# Reworking a helical minibinder for a DUF3231 protein

The starting design is an 84-residue minibinder that lays two helices against a DUF3231 family protein from Bacillaceae.

Target sequence: MSNPFEAVWNTLKTLVDKEPKSPLHVGEVMSIWTYLAMIDEAIRYEEVGLNTTTDNEVKELLIDAKKICESQSQRLSDFMNLIS

Starting design: MNKKEIKRGIIIIILVIILIPMILLKKQPYYLLYLFNDSDDPELKALLKEILEEQEKFVKKAEKVLKKEIKELEKEEEEEEEEN

Predicted structure:
């Protein structure tokens, strides 16, 4: 039922076994920045879902998702400000 | 025809979209942290670990809801085909 999800998940897990070549601290910053952008975009989709669904279970999940994304975005942003 | 199916389809797509960054974060931060094991960013390592734990709990909940939504969509499609 979730075969495409599991296939993507398994593919991403195989990348963990690769030896990294020469990551830079700039690469770490860019990865965090990219993740922050993805989280901010996910919040938009969570809001659309909240305006679309009438199912309380789905609503509660999306409210939870939004709280998590907002918290993570804030904590990562605060961390980035401290190290600048 | 299809208003109920369309709304459910939209919710399924939204759930998949918000799960993508959580899968990618699992790959990116561990890869970077593994390379710089204990040296420059112990706070980043701890923060990413907290974020990943939060996401793992959410992903498990979201997977259950997503599977239920897919099953409900399949039922709705079967009922529509039988009526036609």
């Amino acid at each position: 039922m979730s075969n495409p999800f599991e296939a993507v998940w398994n593919t991403l897990k195989t990348l963990v076994d690769k030896e990294p070549k020469s990551p830079l601290h700039v690469g770490e910053v860019m990865s965090i920045w990219t993740y922050l952008a993805m989280i901010d975009e996910a919040i938009r989709y969570e809001e659309v879902g909240l305006n679309t669904t009438t199912d309380n279970e789905v609503k509660e999940l999306l409210i939870d998702a939004k709280k998590i994304c907002e918290s993570q975005s804030q904590r990562l942003s605060d961390f980035m400000n401290l190290i600048s | 025809m299809n208003k109920k199916e369309i709304k459910r389809g939209i919710i399924i797509i939204i759930l998949v979209i918000i799960l993508i960054p959580m899968i990618l974060l699992k790959k990116q931060p561990y890869y970077l942290l593994y390379l710089f094991n204990d040296s420059d960013d112990p706070e980043l390592k701890a923060l990413l670990k907290e974020i990943l734990e939060e996401q793992e709990k959410f992903v498990k909940k979201a997977e259950k809801v997503l599977k239920k939504e897919i099953k409900e969509l399949e039922k709705e499609e079967e009922e529509e085909e039988e009526e036609n």

The binder's first helix runs along the target's Y35, M38 and Y45. Its second covers the target's L61, L76 and F79, with salt bridges to E57, D64 and R75.

All structures and binding verdicts here are computed, not measured. Each candidate is compared with the parent sequence, the best design so far.

## L to A at position 24, Q to Y at 28, P to G at 29

How do these swaps change affinity? They probably raise it. In the first helix, binder Y28 rests against the target's T34, Y35 and M38, where glutamine had no steady contact. Binder A24 largely releases M38, and G29 removes a helix-straining proline. The aromatic ring plausibly helps, but the pose also shifts, so credit is shared. This becomes the parent sequence.

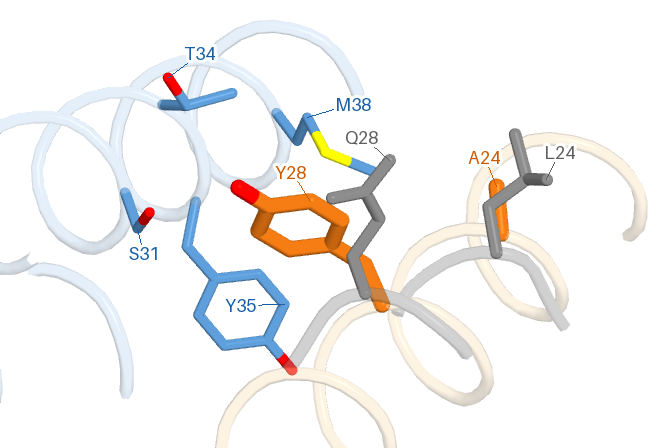
Q to Y at 28 and L to A at 24 near target Y35 and M38, with old side chains gray, new ones orange and target residues blue. Each close-up shows one of several predicted models, with close polar atoms joined by dashes; the text goes by what most predictions agree on, which may be fewer bonds.

## A to L at position 24, L to F at 32, E to Q at 69

Which way does predicted binding move? Downward. Restored binder L24 only grazes the target's M38, while F32 meets the same target residues as leucine, S31 and Y35. Binder Y28 loses target T34 and binder L48 loses Y35, so added bulk may disturb its neighbors. Removing position 69's charge near target E57 does not compensate.

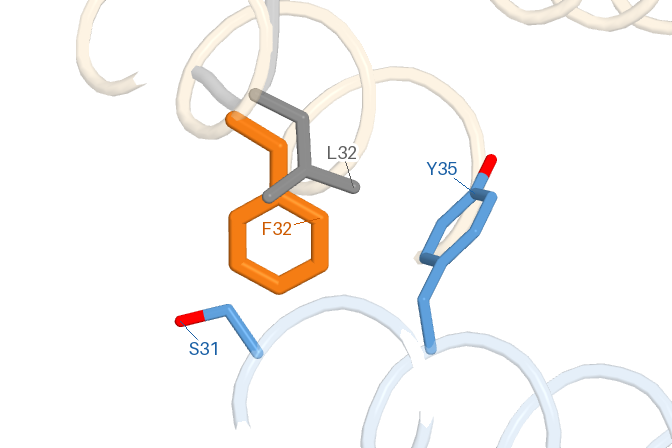
L to F at 32, beside target S31 and Y35.

## I to L at position 51, K to M at 61, V to H at 65

Is this a stronger or weaker candidate? Neither; predicted binding seems equivalent. In the second helix, binder L51 keeps the backbone hydrogen bond with target Q72 but loses L76. Binder M61 gives up the salt bridge to target D64, and H65 keeps valine's partners. Neither lost contact looks essential.

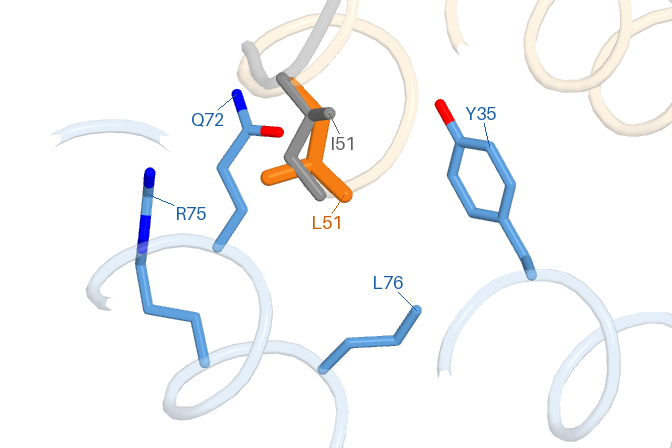
I to L at 51, beside target Q72 and L76.

## Y to L at position 28, L to W at 47, K to Y at 68

What happens to affinity? It probably falls sharply. Binder L28 no longer reaches target M38, bulky W47 loses target L76, and Y68 forfeits the salt bridge to target E57. Both hydrophobic and charged contacts suffer, and no single swap can be blamed.

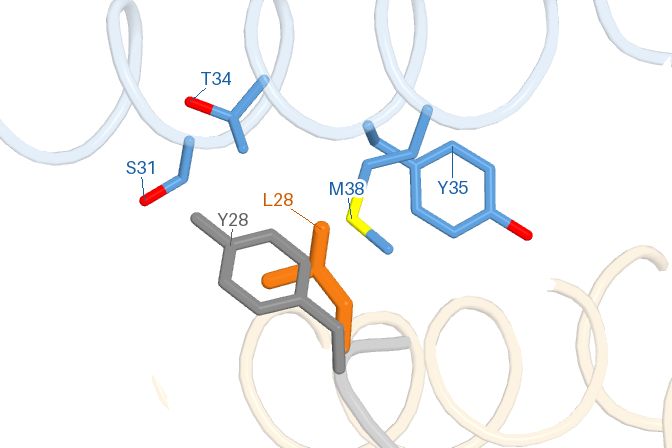
Y to L at 28, beside target T34, Y35 and M38.

## I to F at position 14, L to F at 32, E to L at 54

In which direction is binding expected to go? Steeply downward. Binder F14 adds contact with target V58, and F32 keeps leucine's partners. But L54 cannot replace glutamate's hydrogen bond to target Q72 or its salt bridge to R75. That is a plausible cost, though F32 is again a suspect.

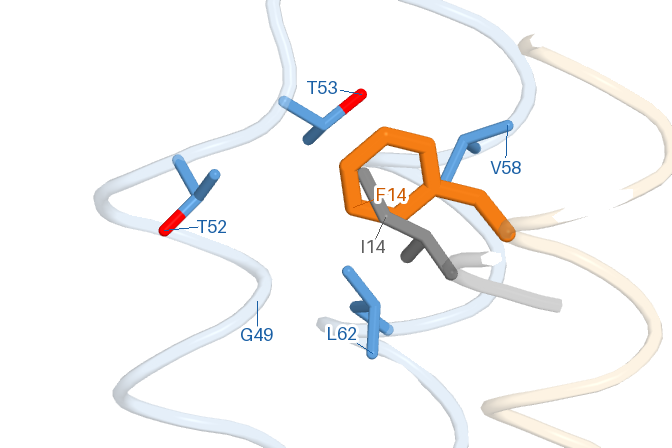
I to F at 14, beside target T52, T53 and V58.

## R to K at position 8, I to A at 11, P to I at 21

Would this candidate bind more strongly or more weakly? More strongly, the prediction suggests. Binder A11 and I21 keep their predecessors' target partners, D55 for the first and A42 and Y45 for the second, while K8 just brushes D55. Nearby, binder I14 gains target G49 and L62. Trimming position 11 and removing a proline may help the helix settle. This is the new parent sequence.

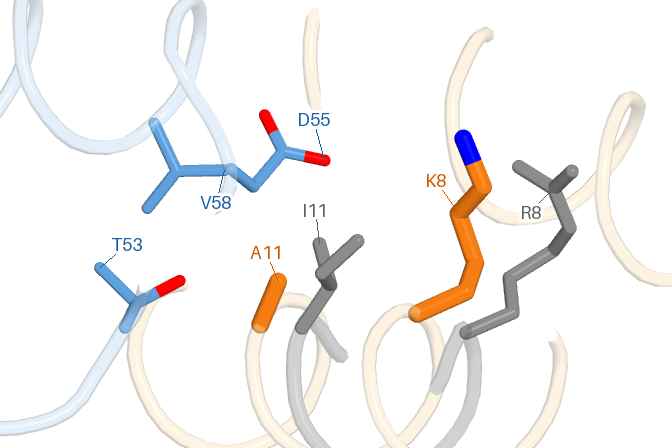
I to A at 11 and R to K at 8, near target T53, D55 and V58.

## I to M at position 18, M to W at 22, Q to D at 55

How does affinity respond? It probably stays unchanged. Binder W22 adds a hydrogen bond to target E46 and contacts with A65 and I68. However, binder M18 loses target E46 and L62, and the shorter D55 bonds to target Q72 but no longer Y35. Gains and losses may cancel.

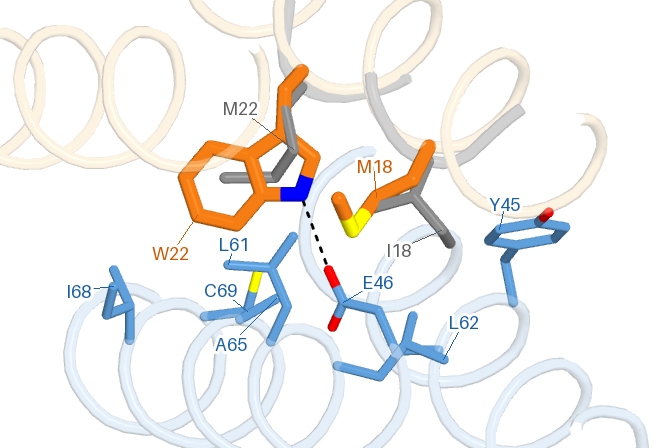
I to M at 18 and M to W at 22, near target Y45, E46 and C69.

## L to A at position 44, E to Q at 50, E to Q at 69

Does predicted binding rise or fall? Neither. Binder Q69 replaces like-charge proximity to target D55 and E57 with hydrogen bonds. Meanwhile, binder Q50 trades its salt bridge to target R75 for a hydrogen bond, and A44 loses target L24 and I32, perhaps offsetting any benefit.

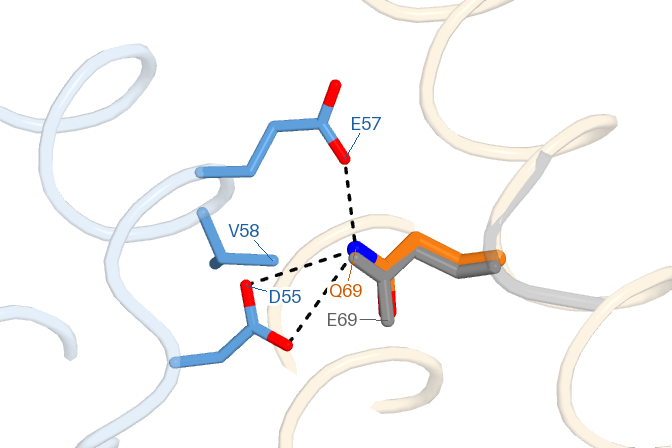
E to Q at 69, beside target D55 and E57.

## A to K at position 11, I to M at 14, I to E at 21

Is this candidate stronger or weaker? It seems equivalent in predicted binding. Binder K11 forms salt bridges with the target's acidic D55 and E57. But binder M14 loses target G49, T52 and L62, and charged E21 leaves target Y45. The new charge pairs may merely repay lost packing.

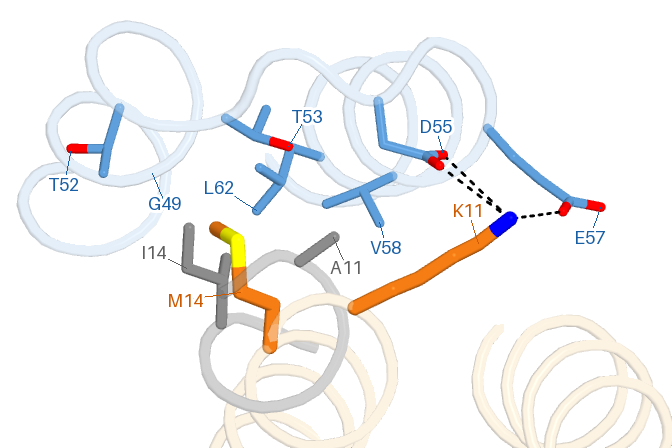
I to M at 14 and A to K at 11, near target T53, D55 and E57.

## L to F at position 32, L to M at 48, I to S at 51

What do these swaps do to affinity? They probably lower it greatly. Binder F32 adds target I32, and M48 stays against target Y35. Small, polar S51 loses target L76, and binder E54 loses its hydrogen bond to Q72. Since leucine at 51 also loses L76 without apparent harm, reduced support around Q72 may matter more, alongside any cost of F32.

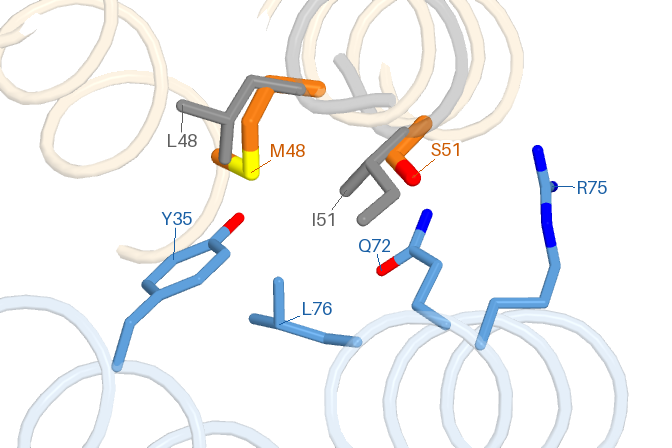
I to S at 51 and L to M at 48, near target Y35, Q72 and L76.

## N to S at position 2, K to R at 7, L to A at 44

Which way does modelled binding shift? It holds level. Binder positions 2 and 7 make little or no contact before or after. Binder A44 again keeps target F79 while losing L24 and I32, suggesting that leucine's reach is dispensable.

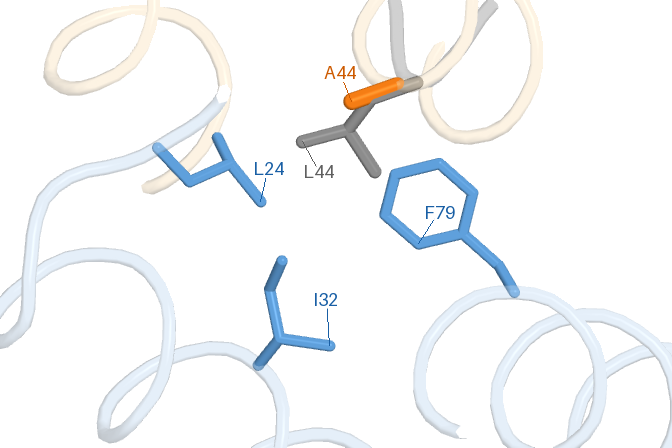
L to A at 44, near target L24, I32 and F79.

## A to G at position 11, I to S at 51, K to R at 68

Does this make a stronger or weaker binder? Weaker, by prediction. Binder R68 preserves the salt bridge to target E57, while G11 loses target D55 and may loosen the helix. With S51, the contact with target L76 and binder E54's bond to Q72 disappear again, strengthening the case against serine.

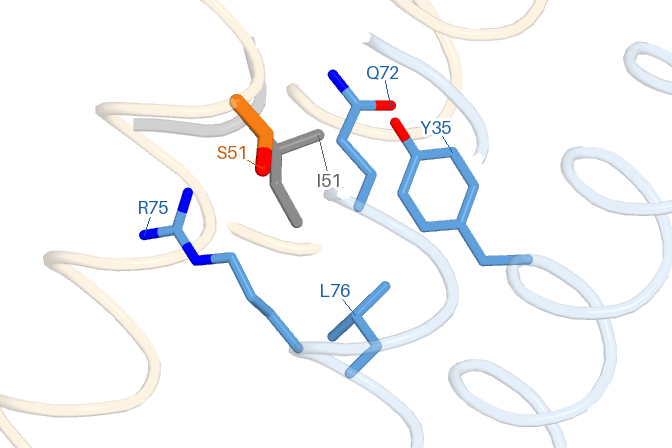
I to S at 51, beside target Q72 and L76.

## A to N at position 11, L to S at 25, E to N at 69

How is affinity affected? Probably very little. Binder N11 hydrogen bonds to target T53 and D55, and N69 removes a negative charge from that acidic loop's vicinity. These may balance binder S25, which only skims the target's Y35, M38 and I39, where leucine sat snugly.

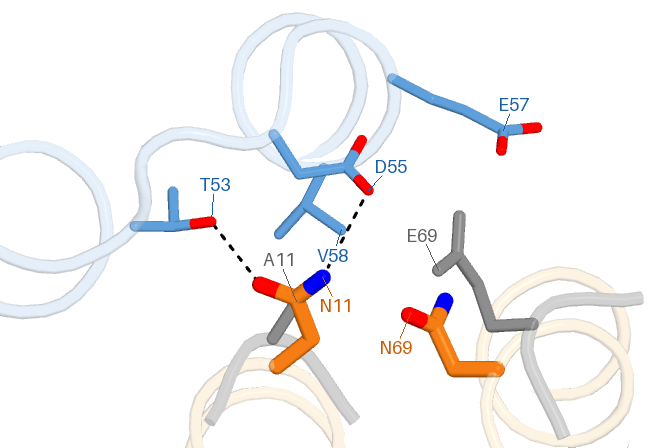
A to N at 11 and E to N at 69, near target T53, D55 and E57.

## A to S at position 11, G to N at 29, D to V at 41

Does computed binding go up or down? Neither. Binder S11 exchanges contact with target D55 for a hydrogen bond to T53, N29 bonds to target Y35, and loop residue V41 adds target P23. The contacts do not explain why nothing improves.

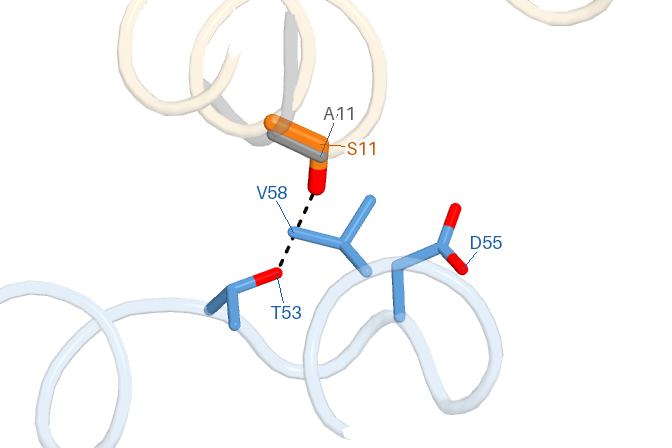
A to S at 11, near target T53 and D55.

## M to F at position 22, Y to F at 28, E to F at 43

Would this candidate be stronger or weaker? Its predicted binding seems equivalent. Binder F28 loses tyrosine's hydrogen bond to the target's S31 backbone but keeps T34, Y35 and M38, suggesting that the ring matters more than the hydroxyl. Binder F22 adds target A65 and F43 leans on target F79, without net benefit.

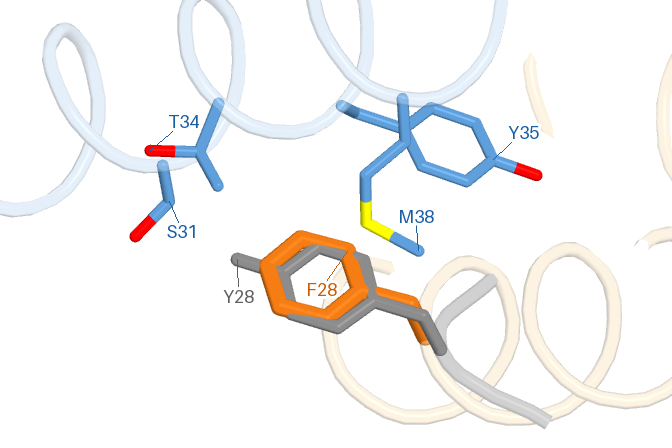
Y to F at 28, beside target S31, T34, Y35 and M38.

## I to V at position 17, L to M at 25, I to K at 51

How do these swaps alter affinity? They probably cut it sharply. Binder V17 settles against target Y45, while M25 trades packing with target Y35 and I39 for C69. Binder K51 loses target L76 and the backbone bond with Q72. It bonds to target S71 instead, but puts positive charge near R75, a likely penalty.

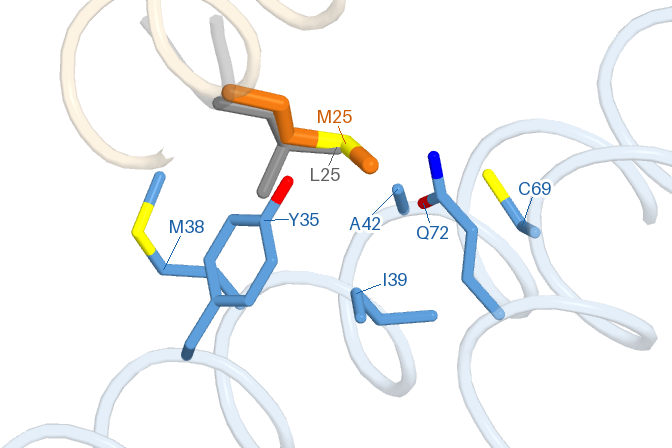
L to M at 25, near target Y35, M38, I39 and C69.

## The overall best design

The best design carries L to A at position 24, Q to Y at 28 and P to G at 29, followed by R to K at 8, I to A at 11 and P to I at 21. It is predicted to bind far better than the start, with a confidently modelled interface.

Final design: MNKKEIKKGIAIIILVIILIIMIALKKYGYYLLYLFNDSDDPELKALLKEILEEQEKFVKKAEKVLKKEIKELEKEEEEEEEEN

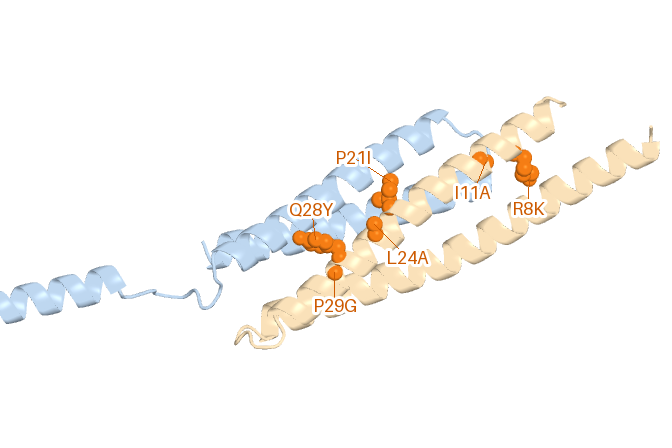
The final complex, with the target pale blue, the binder pale orange and side chains that differ from the start as orange spheres.

## What this target wants

Because the swaps come in groups, these preferences are inferences. On the binder's first helix, the predictions favor an aromatic ring at 28 against target T34, Y35 and M38, leucine at 32, and hydrophobic residues at 14, 18 and 21 along the surface around target Y45. Binder position 11 accepts alanine, lysine, asparagine or serine, and position 44 tolerates trimming.

On the second helix, they favor isoleucine or leucine at 51 and glutamate at 54, facing target Q72 and R75. Binder L47 against target L76 and a positive residue at 68 opposite target E57 also look worth keeping.

The predictions argue against prolines in the first helix's contact stretch, phenylalanine at 32, serine or lysine at 51, and leucine at 28 or 54.